User: The target is a DUF2513 domain-containing protein from Bacillota, and the sequence may be only one domain of it. The binder is a 92-residue minibinder.
Target sequence: MKIIRLNNDCVRDLLLAIEENVGLKEYMSIDSLQLKSYSQDDLQYTALKLEEAGYINAKVSKYLDGSMDIYIFSLTWNGHKFLDNIRDNNVWSKTKGIVSKFASVSLDVLEKVAAQVITNMISQQIGQ
Starting binder: QNYFVFIALGFVFVYDVDNKKLYAVDEKEVKSKDPEALREEILSAGVEIDEDDEDTLEFIRQAYAKAVGKDPKTLEEFREALRQSGLIKLLQ

Co-folded model of the target and the binder:
């Protein structure tokens, strides 16, 4: 029995791919985003969690054999805000360094840690 | 049993006063409000924070200040505040 966990790099890469490739009034199958560094299970799990957290708009079609298709429509407002925090490589590297000290973390933790990293970087600039 | 509990950054932080150890678990992984069940959840799903990891401890100290309404200014003041904590009130 395999255990699936949230892959943090897959979160960031999927959000970036959605922003880059899914235009206004369009949608795409998650498979069409060509994120070949990740297994289908990782991609599907990540999309489901992002939708559950309110970061993307997606629709799931489930089939009798247990397979599913996921269609991506957009980033939500909160999805854009989350992506804006984590797109910077310095913020992302620091965020991953902190969350790696903990077991598997939820998207909520990931977002809150990233926001705090940004706050700390701003405070350091002001204190100079 | 002397534990101090606070919630910050989406984690439940548990300080074991007797052993001077700080643990963290994702708040969504915590299912119990009973102290003994929480202890088992922390031991199985939680991560001990390395007391020598000053960068992580400084990050946690800032979150502690916001969550608890106390303002230890240094890591040493933070460690001392945790050591002087009483029984867990958050679980009530």
């Amino acid at each position: 029995m395999k255990i699936i966990r949230l892959n943090n790099d897959c979160v960031r890469d999927l959000l970036l791919a959605i922003e880059e490739n899914v235009g206004l009034k369009e949608y795409m199958s998650i498979d069409s985003l060509q994120l070949k560094s990740y297994s289908q299970d990782d991609l599907q799990y990540t999309a489901l969690k992002l939708e559950e957290a309110g970061y993307i708009n997606a629709k799931v079609s489930k089939y009798l054999d247990g397979s599913m298709d996921i269609y991506i429509f957009s980033l939500t407002w909160n999805g854009h805000k989350f992506l804006d925090n984590i797109r910077d490589n310095n913020v992302w590297s620091k965020t991953k360094g902190i969350v790696s000290k903990f077991a598997s973390v939820s998207l909520d933790v990931l977002e809150k840690v990233a926001a705090q990293v940004i706050t700390n970087m701003i405070s350091q600039q002001i204190g100079q | 049993q002397n534990y101090f509990v606070f919630i910050a950054l989406g984690f439940v932080f548990v300080y074991d006063v007797d052993n001077k150890k700080l643990y963290a678990v994702d708040e969504k992984e915590v299912k119990s409000k009973d102290p003994e069940a929480l202890r088992e959840e922390i031991l199985s799903a939680g991560v001990e924070i390395d007391e020598d990891d000053e960068d992580t401890l400084e990050f946690i100290r800032q979150a502690y200040a916001k969550a608890v309404g106390k303002d230890p200014k240094t890591l040493e003041e933070f460690r001392e505040a945790l050591r002087q904590s009483g029984l867990i009130k958050l679980l009530q």
What does the site look like?

Model: It is two helical stretches joined by a loop. The first helix offers K94, I98 and K101; the loop offers F102, A103, V105 and S106; the second helix offers D108, V109, K112, V113, Q116, V117 and N120. So the target shows greasy patches, several positive charges and a few polar groups. Every verdict on binding here is inferred from predicted structures; nothing has been measured.

User: The starting design is the first incumbent. Take a mutant with two mutations, D26R and F59Q. Stronger binder, weaker binder, or no change?

Model: Weaker binder, by a large predicted margin, so the incumbent stays. In the incumbent, the binder's D26, on strand 3, hydrogen-bonds to the target's S106, including its backbone. F59, on helix 2, packs against I98, V113, Q116 and V117. With R26 and Q59, the model no longer places either residue reliably. A likely reason is that one mutation reverses a charge and the other puts a polar group where a greasy ring sat, but the pair can't be separated.

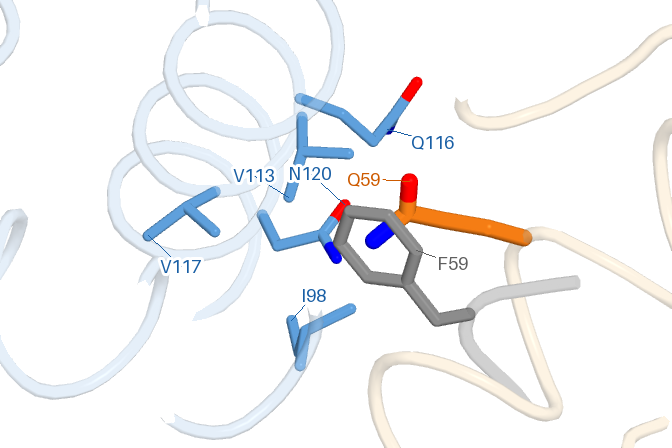
F59Q laid onto the incumbent's pose, with the old side chain in gray, the new one in orange and the target's I98, V113, Q116, V117 and N120 in blue. These views use one predicted model apiece and draw its polar contacts as dashes; some don't hold up in repeat predictions, and the text doesn't count them.

User: If D53Q and D55Q were the only differences from the incumbent, would predicted binding remain the same?

Model: No, it would decrease, and the incumbent is kept. The binder's D53, in a loop, forms a salt bridge with the target's K101; D55, at the start of helix 2, has no steady contact. Neither glutamine is placed with confidence. Glutamine is polar but uncharged, so losing the attraction to K101 probably hurts. Whether D55Q adds to the damage is unknown.

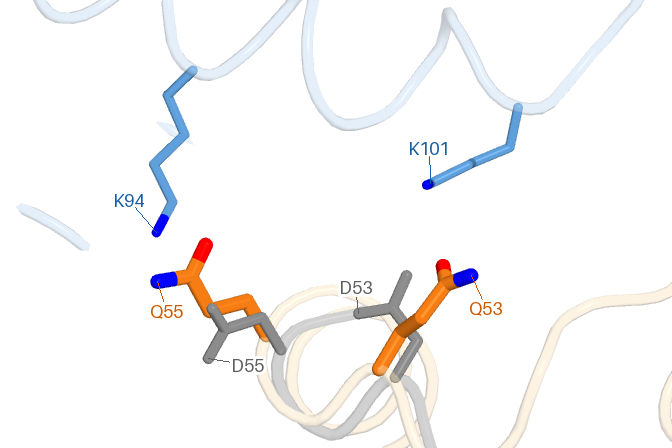
D53Q and D55Q beside the target's K94 and K101.

User: Now L9G alone. Is that mutant an improvement over the incumbent for binding the target?

Model: No, it's a predicted step backward, and the incumbent stands. L9 sits in a loop of the binder and packs on the target's Q116. Glycine has no side chain to pack with, and the model finds no dependable placement for it. The loss of greasy surface is the likely reason.

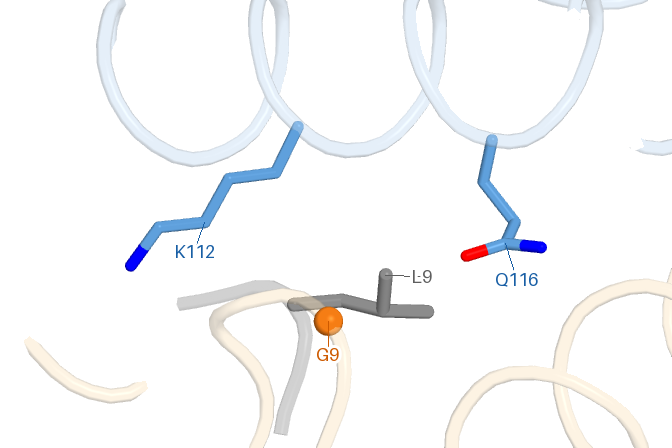
L9G near the target's K112 and Q116.

User: How do F13W and K28R, made together, affect the predicted favourability of binding?

Model: It goes down sharply, so neither mutation is carried forward. In the incumbent, the binder's F13, on strand 2, packs on the target's F102, while K28, in a loop, packs on S106. Both contacts lose their reliable placement in the mutant. K28R keeps the positive charge and F13W keeps an aromatic ring, so the extra bulk may be the trouble, though nothing here shows which mutation is to blame.

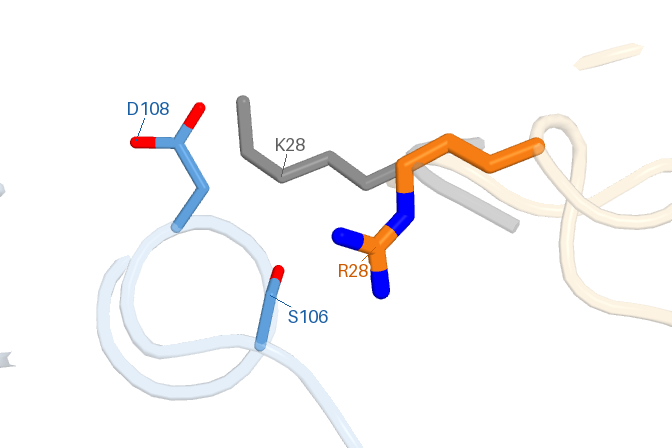
K28R near the target's S106 and D108.

User: Back to position 9, with L9Q. Might this mutant be expected to bind the target more poorly?

Model: Yes, poorer binding is predicted, and the incumbent is unchanged. L9 packs on the target's Q116, and Q9 has no trustworthy placement there. Glutamine is about as long as leucine but polar, which suggests that this spot needs greasy character as well as size.

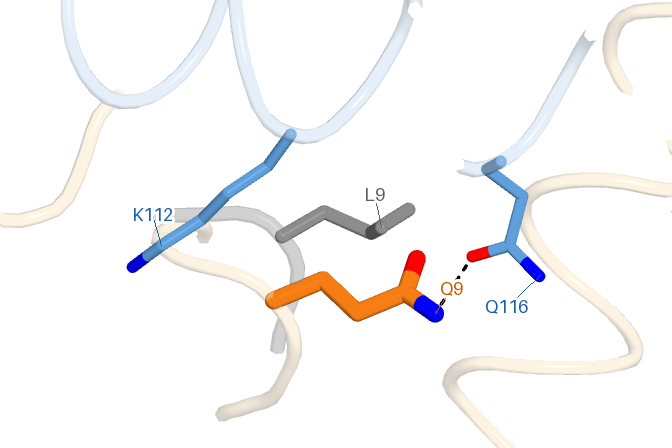
L9Q near the target's K112 and Q116.

User: And L9I with L38I: stronger binder, weaker binder, or no change?

Model: Stronger binder, according to the prediction, and this mutant becomes the incumbent. L9 packs on the target's Q116; I9 keeps that contact and adds V113. Isoleucine is just as greasy as leucine but shaped differently, which may suit the spot. L38, on helix 1 of the binder, has no steady target contact before or after its change. Still, the two mutations came together, so the gain can't be pinned on I9 alone.

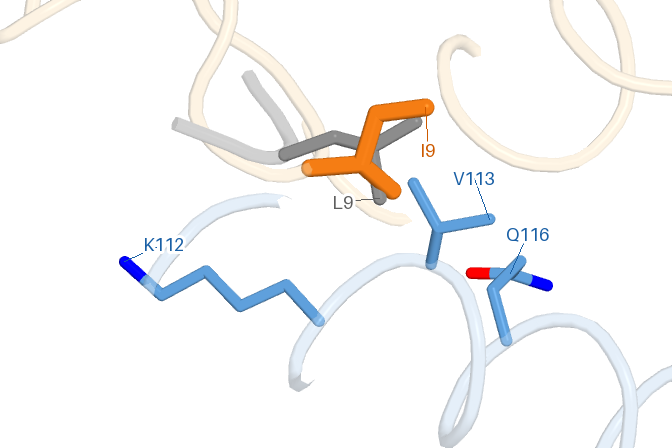
L9I near the target's K112, V113 and Q116.

User: On that new incumbent, if A24I were the only difference, would binding be predicted to remain the same?

Model: No, it would decrease by a large margin, and the incumbent holds. A24 is a small residue on the binder's strand 3, packed on the target's F102. I24 is greasier, yet the model can't settle it against the target. The likeliest problem is size: there may be no room for a larger side chain.

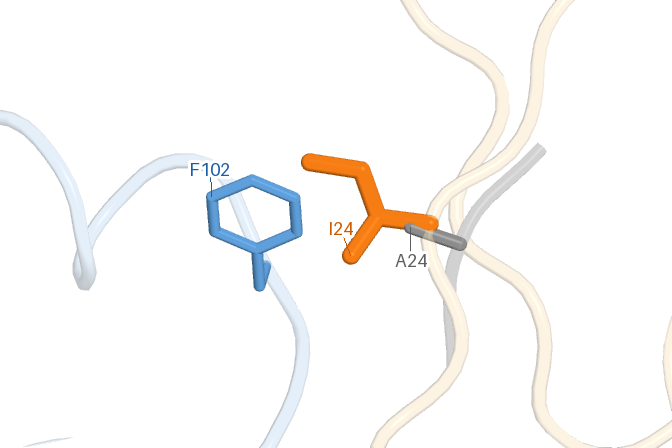
A24I laid onto the incumbent's pose, near the target's F102.

User: Next, F11L. Is the mutant an improvement over the incumbent?

Model: Yes, a predicted improvement, and F11L is carried forward. F11, on the binder's strand 2, packs on the target's F102, V105 and V109. L11 keeps F102 and V109 but gives up V105. Elsewhere, the binder's T56 gains packing on F102, while I9 loses Q116 and A24 loses F102. That tally doesn't explain the gain. Leucine is smaller but still greasy, so a better fit is possible, though unproven.

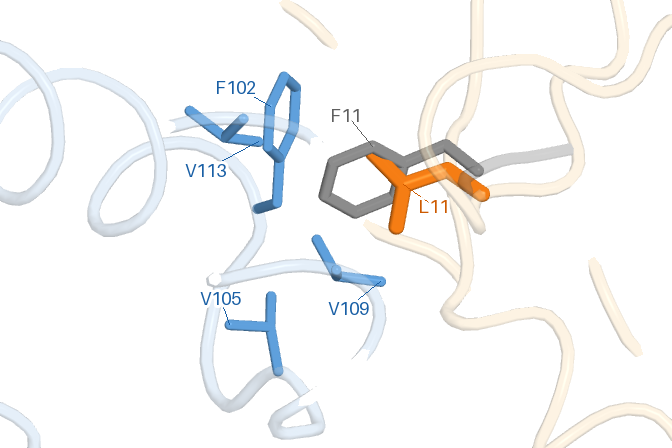
F11L near the target's F102, V105, V109 and V113.

User: With L11 in place, how does F59L affect the predicted favourability of binding?

Model: It goes down, so F59 stays. The binder's F59 packs on the target's I98, V113, Q116 and V117, whereas L59 reaches only I98 and Q116. T56 also loses its packing on K101. New contacts appear, A24 on F102 and a hydrogen bond from Q62 to Q116, but they don't rescue the mutant. Leucine is greasy but smaller, and probably covers too little of this patch.

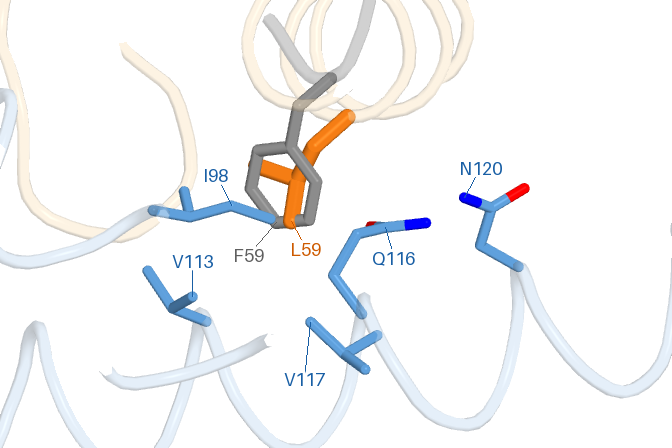
F59L near the target's I98, V113, Q116, V117 and N120.

User: F13L, then. Might it be expected to bind more poorly?

Model: Yes, much poorer binding is predicted, and the incumbent remains. In this incumbent, the binder's F13 only grazes the target's F102, and L13 has no steady contact at all. A24 gains packing on F102 and V47 gains packing on A103, without making up for it. So small a lost contact doesn't explain so large a drop; F13 may matter in some way the contacts don't show.

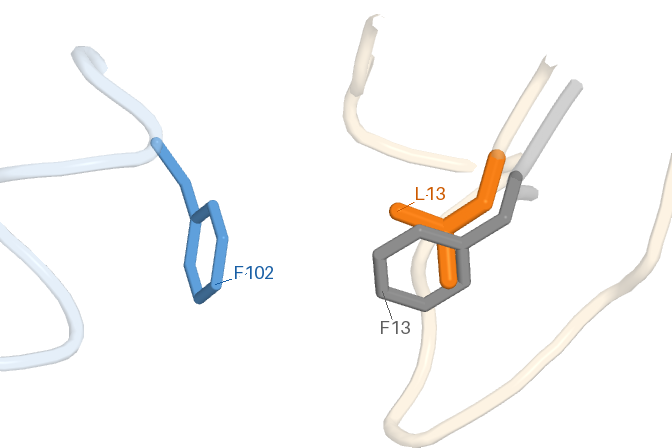
F13L near the target's F102.

User: What about F13W together with I60V? Stronger binder, weaker binder, or no change?

Model: Weaker binder, again by a large predicted margin, and the incumbent stays. W13 packs more firmly on the target's F102 than F13 did. I60, on the binder's helix 2, also packs on F102, but V60 loses that contact. Valine is shorter than isoleucine, which may be why. The mutations can't be told apart, but a better contact at position 13 clearly isn't enough.

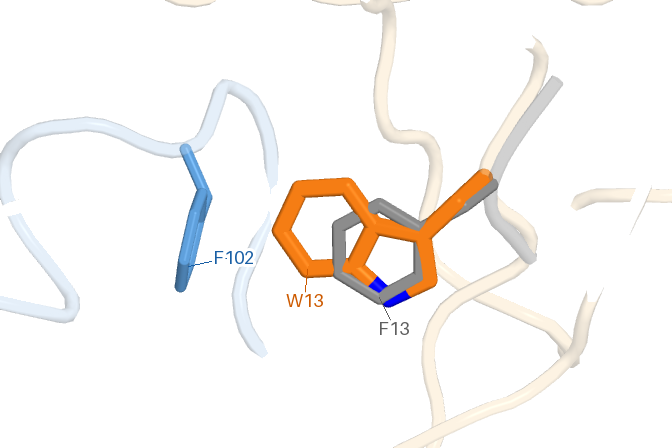
F13W near the target's F102.

User: If D26N were the only difference from the incumbent, would predicted binding remain the same?

Model: No, it would decrease, so D26 is retained. The binder's D26 hydrogen-bonds to the target's S106, both side chain and backbone. N26 merely brushes S106 and V109, and new packing of Q62 on N120 doesn't compensate. Asparagine is close in size and still polar, so the negative charge itself is probably part of what works here.

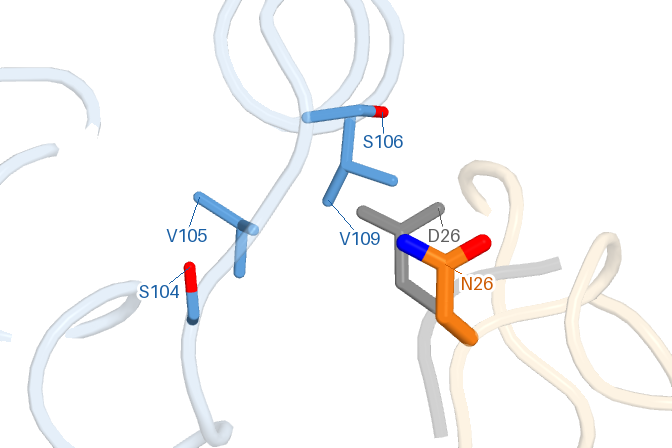
D26N near the target's S104, V105, S106 and V109.

User: Now three at once: N19T, V25K and T56V. Is this mutant an improvement over the incumbent?

Model: Yes, a predicted improvement, and all three are carried forward. T56, on the binder's helix 2, packs on the target's K101 and F102, and V56 keeps both contacts. Positions 19, in a loop, and 25, on strand 3, have no steady target contact before or after. I9 gains packing on F102. Valine's greasier side chain may suit F102, but no single mutation can claim the gain.

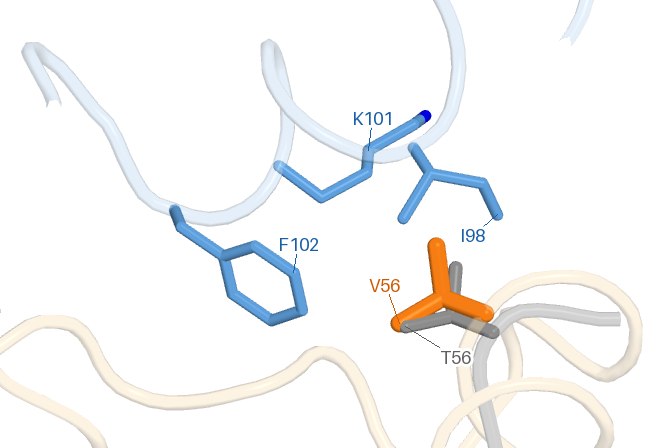
T56V near the target's I98, K101 and F102.

User: On this incumbent, how do I9Q, D26L and F59L together affect the predicted favourability of binding?

Model: It goes down a great deal, and none is kept. I9 packs on the target's F102 and V113; Q9 instead packs on and hydrogen-bonds to Q116. D26 gives up its hydrogen bonds to S106, leaving L26 packed on F102 and V109. L59 loses V117. D55 gains a salt bridge with K94, yet the mutant still fails. The likely cost is polar and greasy groups each landing where the other was needed, with the shares unknown.

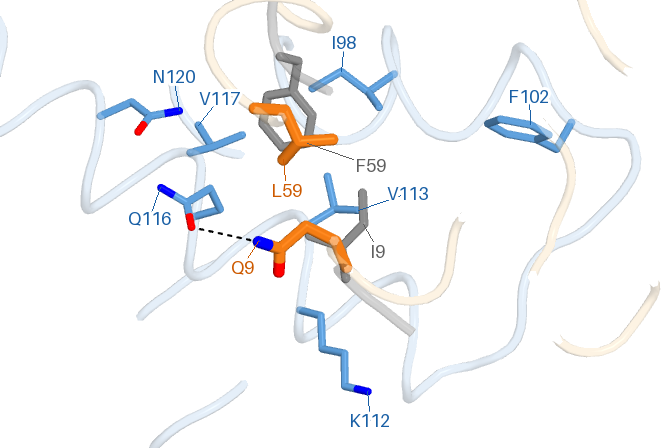
I9Q and F59L near the target's I98, F102, K112, V113, Q116, V117 and N120.

User: Might a mutant with I49V and A63I be expected to bind more poorly?

Model: Yes, much more poorly, by prediction, and the incumbent is unchanged. The binder's I49, in a loop, packs on the target's F102, and V49 still does. A63, on helix 2, only skims Q116, while I63 packs on it. D55 also gains a salt bridge with K94. But I9 loses both F102 and V113. The added bulk at 63 may disturb the fit, though the contacts don't settle which mutation is responsible.

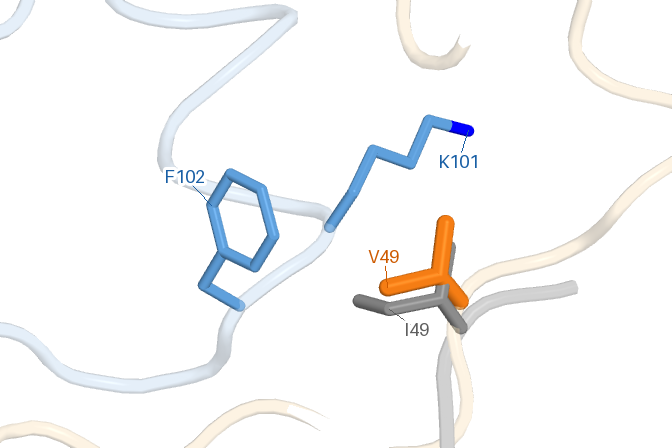
I49V near the target's K101 and F102.

User: And I9G with V56T: stronger binder, weaker binder, or no change?

Model: Weaker binder, by a large predicted margin, so the incumbent stands. I9 packs on the target's F102 and V113, and V56 packs on K101 and F102. Neither G9 nor T56 is placed reliably in the mutant. Losing the side chain at 9 probably matters, since glycine has nothing to pack with; the part played by V56T can't be isolated.

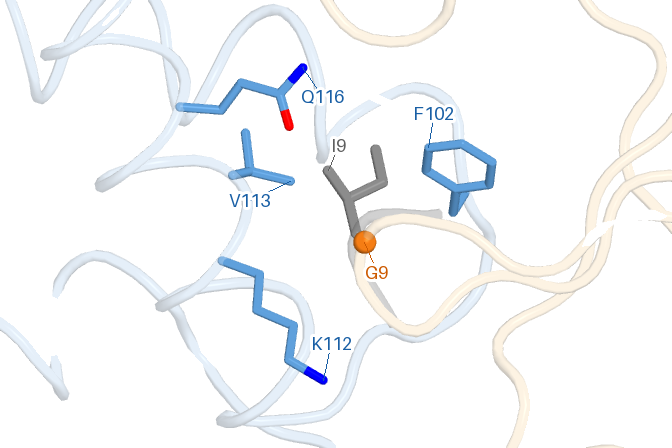
I9G near the target's F102, K112, V113 and Q116.

User: Which design finishes as the best?

Model: The mutant that brought in N19T, V25K and T56V, on top of L9I, L38I and F11L. It is predicted to bind far better than the starting design, with a confidently modelled interface.
Final binder: QNYFVFIAIGLVFVYDVDTKKLYAKDEKEVKSKDPEAIREEILSAGVEIDEDDEDVLEFIRQAYAKAVGKDPKTLEEFREALRQSGLIKLLQ

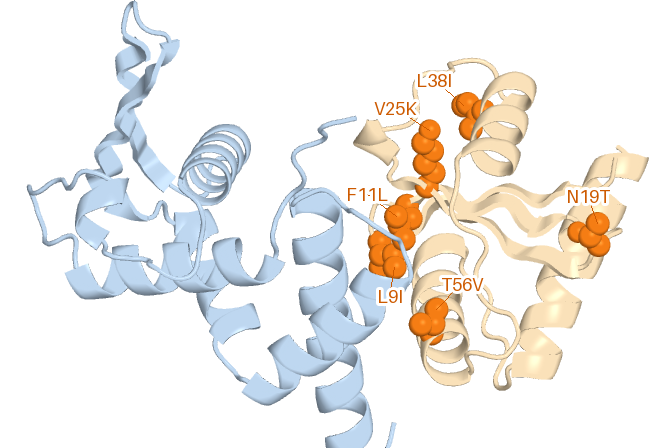
The whole final complex, with the target in pale blue, the binder in pale orange and the side chains that differ from the start as orange spheres.

User: So what does this target want from a binder?

Model: The predictions favor a greasy core around the target's F102, framed by well-placed negative charges. At position 9, keep a greasy side chain, with isoleucine the best seen; glycine and glutamine each lose on their own. At 11, leucine beats phenylalanine. That doesn't carry over to 59, where the full aromatic ring is favored over leucine against I98, V113, Q116 and V117. Keep F13 too: leucine fails alone, and tryptophan fails in both combinations tried.

Keep A24 small. Keep D26 acidic for S106, since even asparagine loses. D53 probably earns its place through K101, though it was tested only alongside D55. V56, I49 and I60 all pack on F102 and look worth keeping, but their changes were always tested in company.

Avoid polar groups in the greasy patch, extra bulk at 24, and trading away D26's charge. And don't judge by one new contact: several losing mutants gained some.